Client: The target is small ubiquitin-related modifier from Viridiplantae.

Target sequence: MSSGAAAPNTEEDKKPEAGGAHINLKVKGQDGNEVFFRIKRNTQLKKLMNAYCDRQSVDFNAIAFLFDGRRLRAEQTPDELEMEDGDEIDAMLHQTGGSVV

Starting minibinder: SNMTPKELEERIKEVLKLENELAGRVDPDIALSWDVPTGKAAILLLYDEDDTREEVEEMLDEIERVVKEIGSPELERMFREMKREVLEELDQ

Folding the sequences together gives this model.
Amino acid sequence: MSSGAAAPNTEEDKKPEAGGAHINLKVKGQDGNEVFFRIKRNTQLKKLMNAYCDRQSVDFNAIAFLFDGRRLRAEQTPDELEMEDGDEIDAMLHQTGGSVV
Amino acid sequence: SNMTPKELEERIKEVLKLENELAGRVDPDIALSWDVPTGKAAILLLYDEDDTREEVEEMLDEIERVVKEIGSPELERMFREMKREVLEELDQ
């Protein structure tokens, strides 16, 4: 006679709250290229920026990334910027010329 | 170009569906790049200098297992190209 105390371990309702979830972000270039990112909300945007610049074969400093009209910084995260799933980032050619400092 | 704008749109939808299935089953951060002039798609692995070589290789192994389970020849080709590029970068 086997024990019948086999309660299924189906804890689907206990997903972690914030921080572990991925969100989808789209980066749109001026040339029509698009990159569709799926990153954790606590991922520093540096990883997104590096991947985009590497794919486009441009220097990291050549592209400005804009969200809601504001320039993003590498150390920021989607959580800090209150980004939501499906948000878009504009990638624009940024001129660093003229700086002597 | 061999593709019309409508054919290119349908192509990206197919590839996004495959990428979305992959991305939902792995923990590493990834991206799908679409090059409009060529119609080529690529998978990107997101990592940086804080990730050790061993950690990046574990990410690649996890992704590879899921790619093989999905069984899409196109996804397998994109994974192979991405893996080659990652390993070349790590080797410098």

Consultant: All the structures and binding outcomes we discuss are computed predictions, not measurements.

Client: What happens with D35E and D51M in the binder?

Consultant: That mutant is predicted to bind far more weakly, so the starting design remains our reference, the best so far. Binder D51, in a loop, forms a salt bridge with target K47, while strand residue D35 only grazes target N33 and R55. The mutant has no reliable placement. Methionine cannot keep the salt bridge, a plausible cost, though the edits aren't separated.

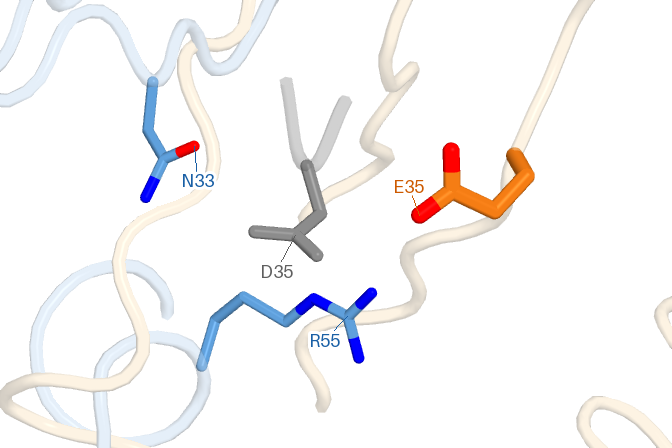
D35E overlaid on the reference pose near target N33 and R55, with the old side chain gray, the new one orange and target residues blue. Only one of the repeated predictions is pictured each time, with dashes for its possible hydrogen bonds; the text counts only contacts that most of the models share.

Client: What about E19F, L32V and V36S?

Consultant: Computed binding goes up sharply, and this becomes the reference. In the binder's first helix, F19 rests against target R38, which E19 hardly reached; an aromatic face can suit arginine's flat end. Strand residue V32 keeps the backbone hydrogen bond to target F36 but loses leucine's packing, and loop residue S36 makes no lasting contact. Elsewhere, binder E9 gains contacts with target K26 and F36, while binder L16 leaves that ring. F19 is a tempting explanation, but no edit earns sole credit.

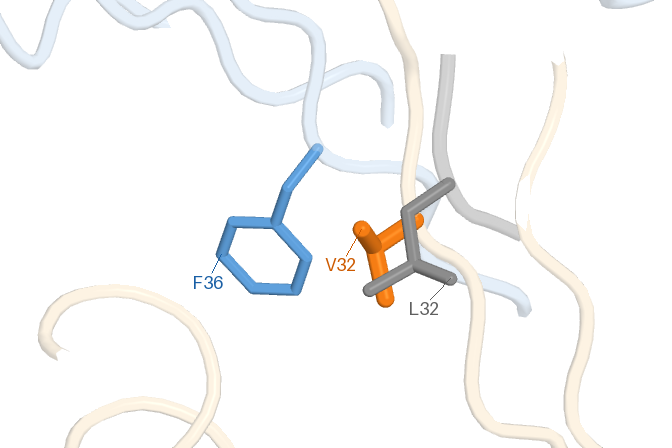
L32V beside target F36.

Client: And E9I with D27E?

Consultant: The pair is expected to reduce affinity greatly. Binder I9 still touches target F36, but gives up the salt bridge to target K26, along with a repulsion from target E34. Loop residue D27 hydrogen bonds to target H22 and pairs with target R38, whereas the longer E27 only skims target H22 and K40. Which change matters is unresolved.

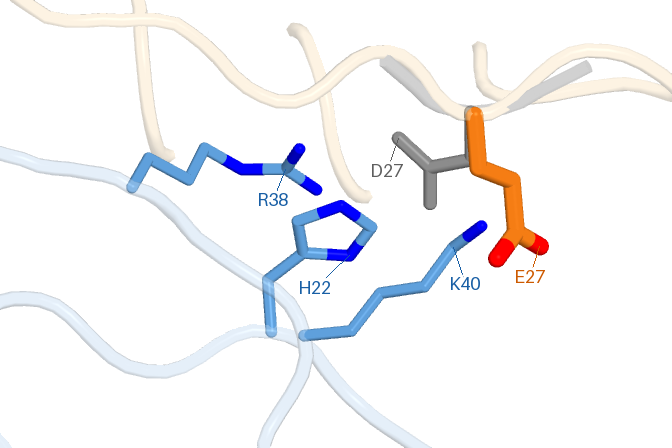
D27E with target H22, R38 and K40.

Client: How do N20D and D29W fare?

Consultant: By the model, this mutant is much less likely to bind, and its position is uncertain. Helix residue N20 had hydrogen bonded to target R38. Loop residue D29 had nestled against target I39, hydrogen bonding to target H22, T43 and the K40 backbone. Tryptophan is probably too bulky for that polar niche.

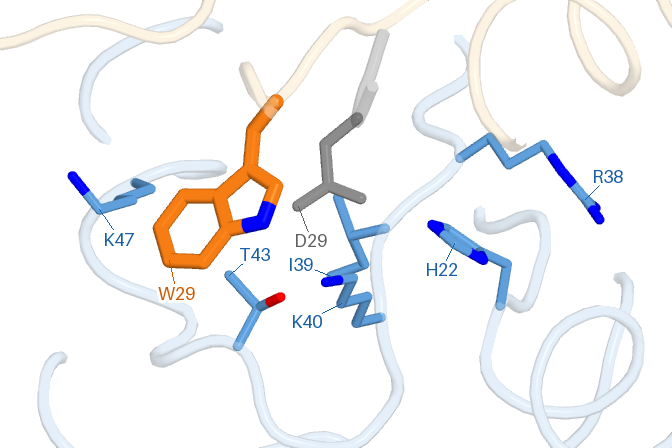
D29W among target H22, I39, K40 and T43.

Client: What if D27G is paired with D29N?

Consultant: Predicted binding is about the same, so the reference stays. Binder G27 keeps the backbone hydrogen bond with target H22 despite losing the salt bridge to target R38. Binder N29 retains the contacts with target I39, K40 and T43. Elsewhere, binder L16 and A23 gain contacts as E9 loses its own. Neither loop charge appears essential, and a compact polar group may suffice at position 29.

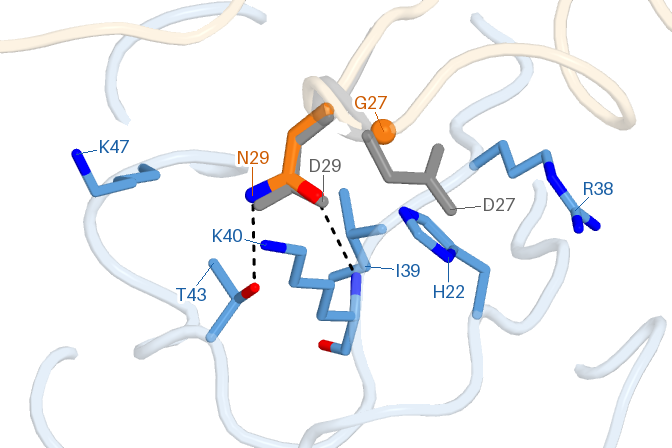
D29N and D27G near target H22, R38, I39, K40 and T43.

Client: What do L16Y, F19Y and A31S do?

Consultant: They send computed binding steeply down, leaving no dependable pose. In the reference, helix residues L16 and F19 lie against target R38, and strand residue A31 against target F37. Each edit brings a hydroxyl to a nonpolar side chain's place, and burying those without partners could be costly.

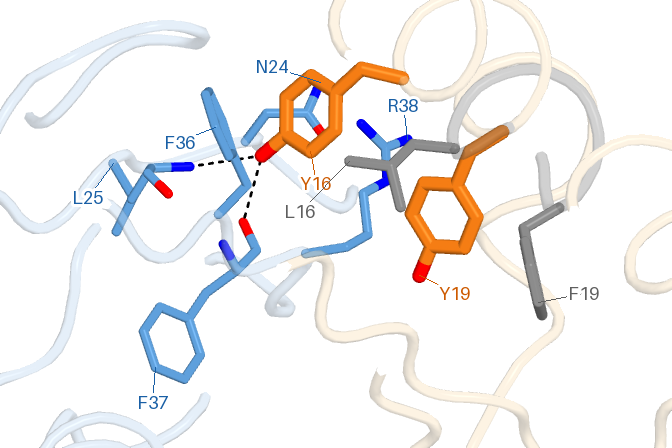
L16Y and F19Y near target N24, F36, F37 and R38.

Client: How about D27S, I30W and L44A?

Consultant: Much weaker binding is predicted, with no clear docking. Binder I30 pairs backbone to backbone with target R38, and L44, on the second strand, only brushes target A51 and R55. Since the glycine mutant manages without the D27 side chain, I suspect that enlarging I30 or trimming L44 disturbs the binder's own sheet.

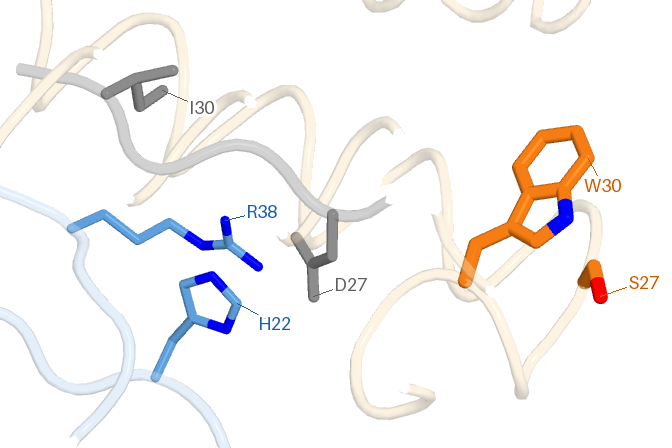
D27S and I30W laid onto the reference pose by target H22 and R38.

Client: And I12W, N20Q and V32W together?

Consultant: These are expected to reduce affinity severely. Binder I12 and V32 both meet target F36, through packing and backbone pairing respectively, while N20 hydrogen bonds to target R38. The tryptophans may crowd the space between helix and strand, but there is no trustworthy complex to confirm that.

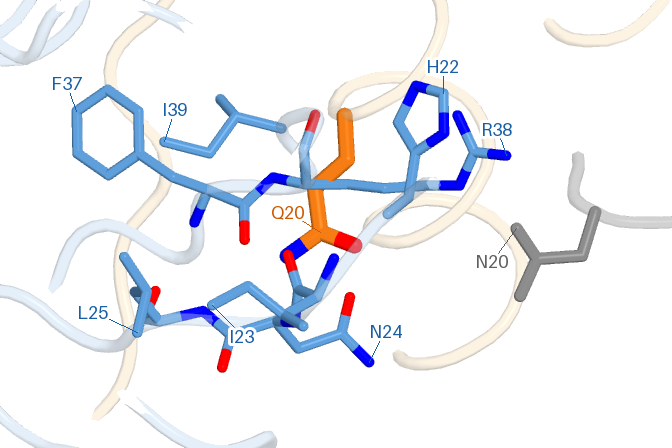
N20Q superimposed on the reference pose near target H22, N24 and R38.

Client: What is the result for L46F and Y47S?

Consultant: The model finds that mutant far less likely to bind and cannot place it securely. Binder L46, on the second strand, fits against target F37, K47 and A51, while its loop neighbor Y47 scarcely reaches target K47. A rigid ring may fit that patch poorly, although losing the tyrosine could also matter.

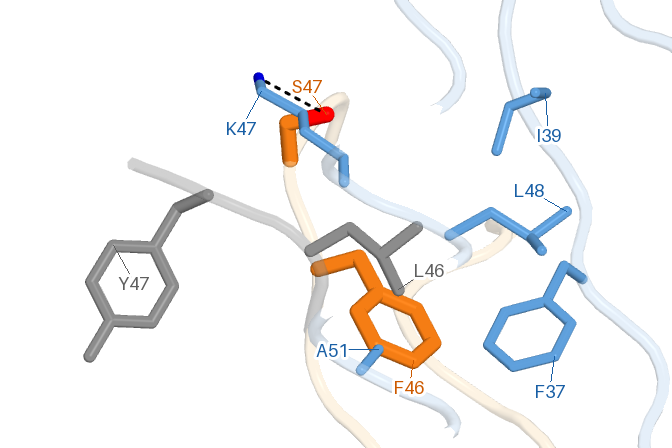
L46F and Y47S facing target F37, K47 and A51.

Client: Suppose the edits are I30E, S33Y and D48F.

Consultant: Computed binding drops a long way, with no settled pose. Besides the backbone pairing at binder I30, the reference has S33 against target V35 and loop residue D48 against target K47. Glutamate may support the strand less well, tyrosine may crowd it, and phenylalanine removes a negative charge beside a lysine. Any could contribute.

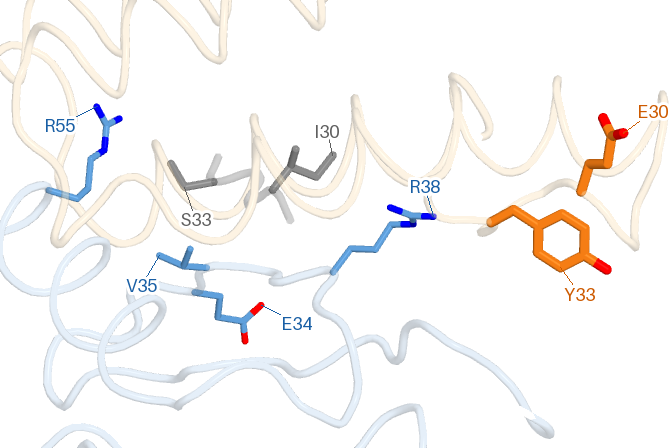
S33Y and I30E on the reference pose, with target E34, V35, R38 and R55.

Client: What about V32A with L44M?

Consultant: This mutant is predicted to bind much more weakly and lacks a credible placement. The contacts explain little: binder V32 bonds to target F36 through its backbone, and L44 is marginal to the interface. Alanine favors strands less than valine and fills less space, so the cost may lie in the binder's fold.

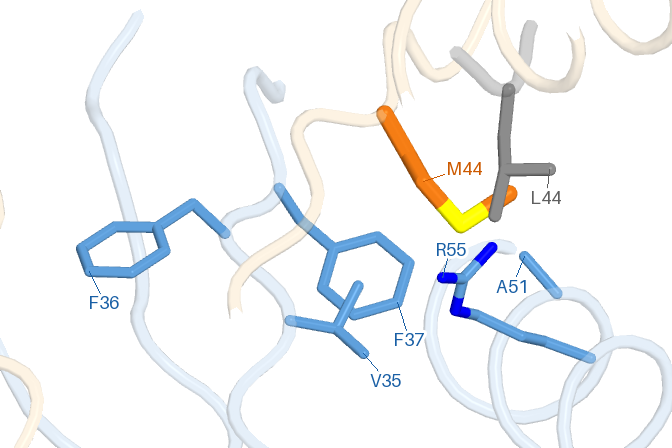
L44M near target V35, F37, A51 and R55.

Client: And V32L with P37K?

Consultant: That pair is expected to enhance affinity, and it becomes the reference. Binder L32 keeps the backbone bond to target F36 and also packs against that residue, as in the starting design. Loop residue K37 just grazes target D31, where proline had no stable contact. Leucine's longer reach is the likelier cause, though it isn't isolated.

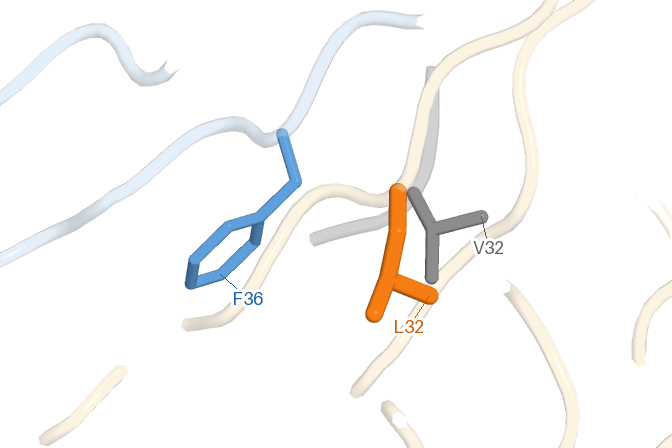
V32L next to target F36.

Client: How do W34Y and A42R compare?

Consultant: Computed binding is essentially unchanged, and neither edit is kept. Binder Y34 makes the same backbone pairing with target E34 as tryptophan. On the second strand, R42 packs against target R55, which alanine hardly touched, but it also brings positive charges together. Those effects may cancel.

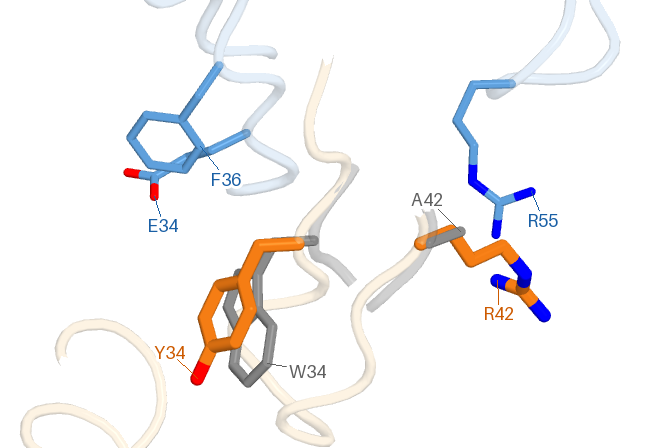
W34Y and A42R with target E34, F36 and R55.

Client: What comes of A31K, D35I and L46Q?

Consultant: Binding becomes far less likely, by the model, and no firm pose emerges. Binder A31 and L46 both lean on target F37, while D35 only skims target N33. Putting a charge and a polar amide against that hydrophobic patch is the probable problem.

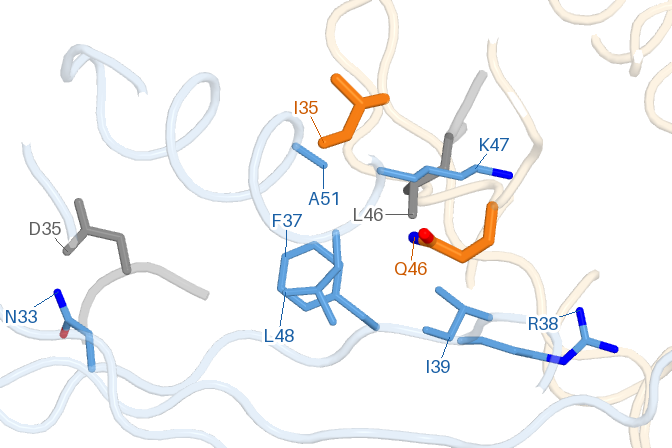
L46Q and D35I near target N33, F37, K47 and A51.

Client: And I30E, A42Q and D48Y?

Consultant: They are expected to reduce affinity substantially, with no convincing complex. Binder A42 had little contact with target R55. The other edits again put glutamate in the strand paired with target R38 and an aromatic ring in place of the aspartate beside target K47. Because those changes recur together, their effects can't be told apart.

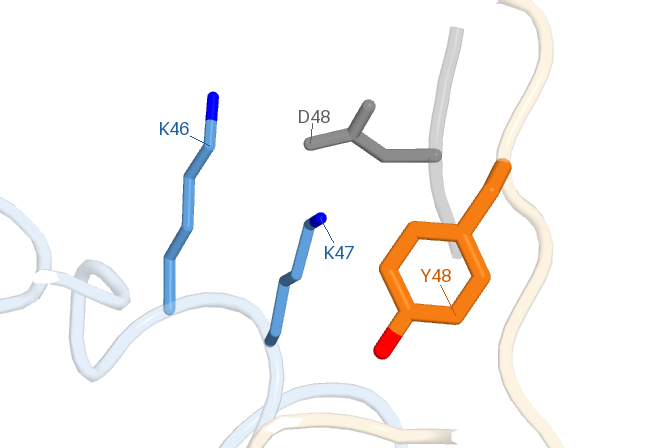
D48Y overlaid on the reference pose beside target K46 and K47.

Client: What about D35N, S36V and K40V in the binder?

Consultant: Computed binding falls heavily, and the docking becomes uncertain. The contacts don't account for it. Binder D35 and S36 barely reach the target around N33, and the binder's own K40, on its second strand, has no persistent target contact.

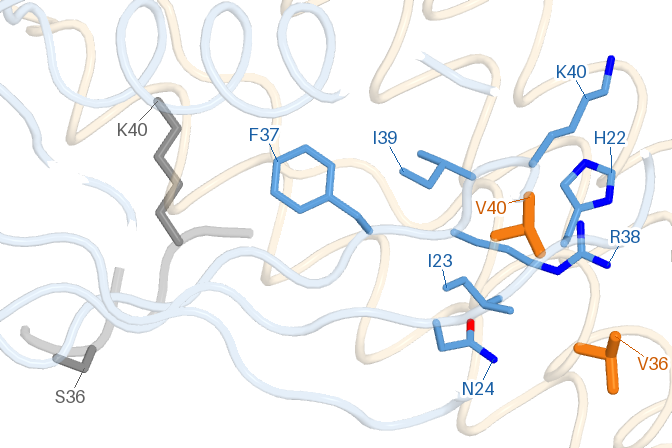
S36V and K40V set on the reference pose, with target H22, F37, R38 and K40.

Client: How does the mutant with A23Y, P28V and R65E do?

Consultant: It is predicted to bind far more weakly, despite some added contacts. Helix residue Y23 keeps alanine's interactions with target R38 and reaches target N24, loop residue V28 gains a backbone hydrogen bond to target R38, and E65, in the second helix, makes no lasting contact. Binder D27 loses its backbone bond to target H22, and target K47 switches its salt bridge from binder D51 to D29. That rearrangement may outweigh the gains.

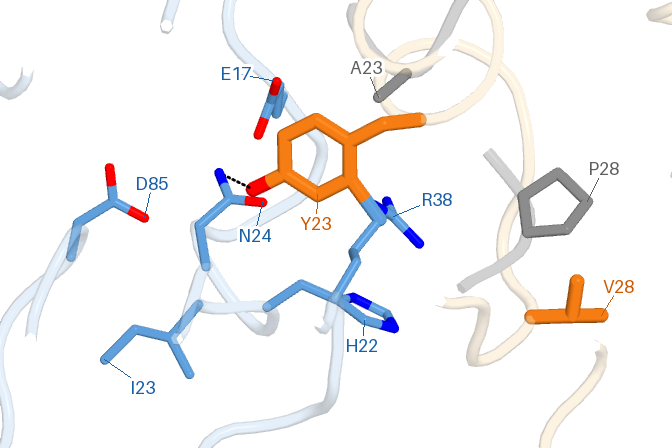
A23Y and P28V near target H22, N24 and R38.

Client: What happens with A31I and W34Q?

Consultant: Modelled binding goes down greatly, and the binder shifts. Its I31 meets target I39, T43 and K47, where alanine sat on target F37. Binder Q34 pairs with the backbone of target F36 instead of E34, and D29 loses its hold on target I39 and K40. The strand seems to slip out of register, perhaps because isoleucine won't fit alanine's space.

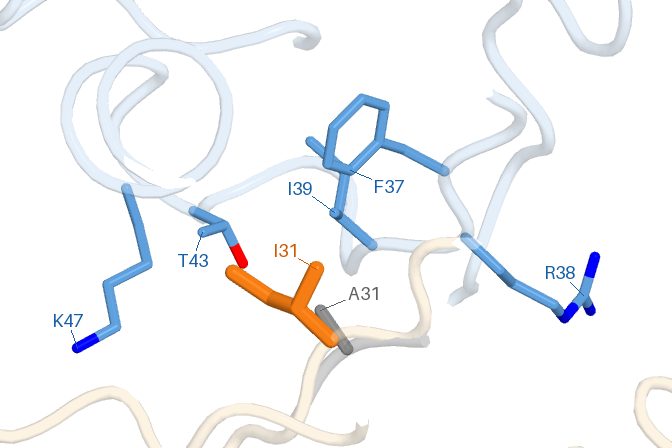
A31I with the old binder laid onto the new pose, near target F37, I39, T43 and K47.

Client: And G24E with I30D?

Consultant: This mutant is much less likely to bind, by the model, and has no well-defined pose. Helix residue G24 only brushes target R38, whose backbone pairs with binder I30. Acids near arginine might look attractive, but aspartate is a poor strand former and may undermine that pairing.

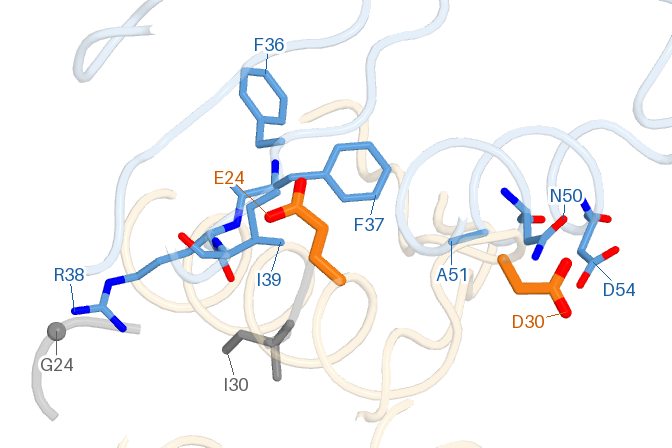
I30D and G24E placed on the reference pose near target F36, F37, R38 and I39.

Client: Which design ranks best overall?

Consultant: The reference containing V32L and P37K, which is predicted to bind far more tightly than the start, with a confidently modelled interface. Position 32 is leucine in both, so the net edits are E19F, V36S and P37K.

Its sequence: SNMTPKELEERIKEVLKLFNELAGRVDPDIALSWDSKTGKAAILLLYDEDDTREEVEEMLDEIERVVKEIGSPELERMFREMKREVLEELDQ

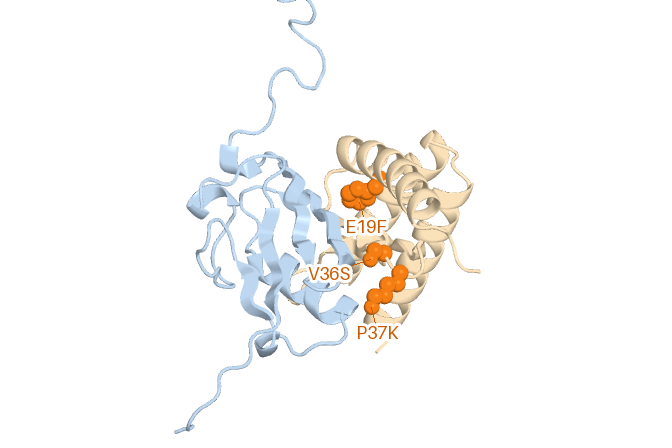
The whole final complex, with the target pale blue, the binder pale orange and side chains that differ from the start as orange spheres.

Client: What does this target want from a binder?

Consultant: The predictions favor a strand that extends the target's sheet, with binder positions 30, 32 and 34 pairing with the backbones of target R38, F36 and E34. They favor isoleucine at 30, leucine at 32 and an aromatic residue at 34. A small alanine at binder 31 and leucine at 46 cover target F37. From the binder's helix, L16 meets target F36 and A23 meets target R38, with phenylalanine at 19 a possible help.

Around that core, they favor a compact hydrogen-bonding residue, aspartate or asparagine, at binder 29, and aspartates at 48 and 51 near target K47. They disfavor mutants with acids at 30, larger or polar residues at 31, tryptophan at 29, 30 or 32, or a replacement for L46. Since every mutant combines edits, these individual preferences remain inferences.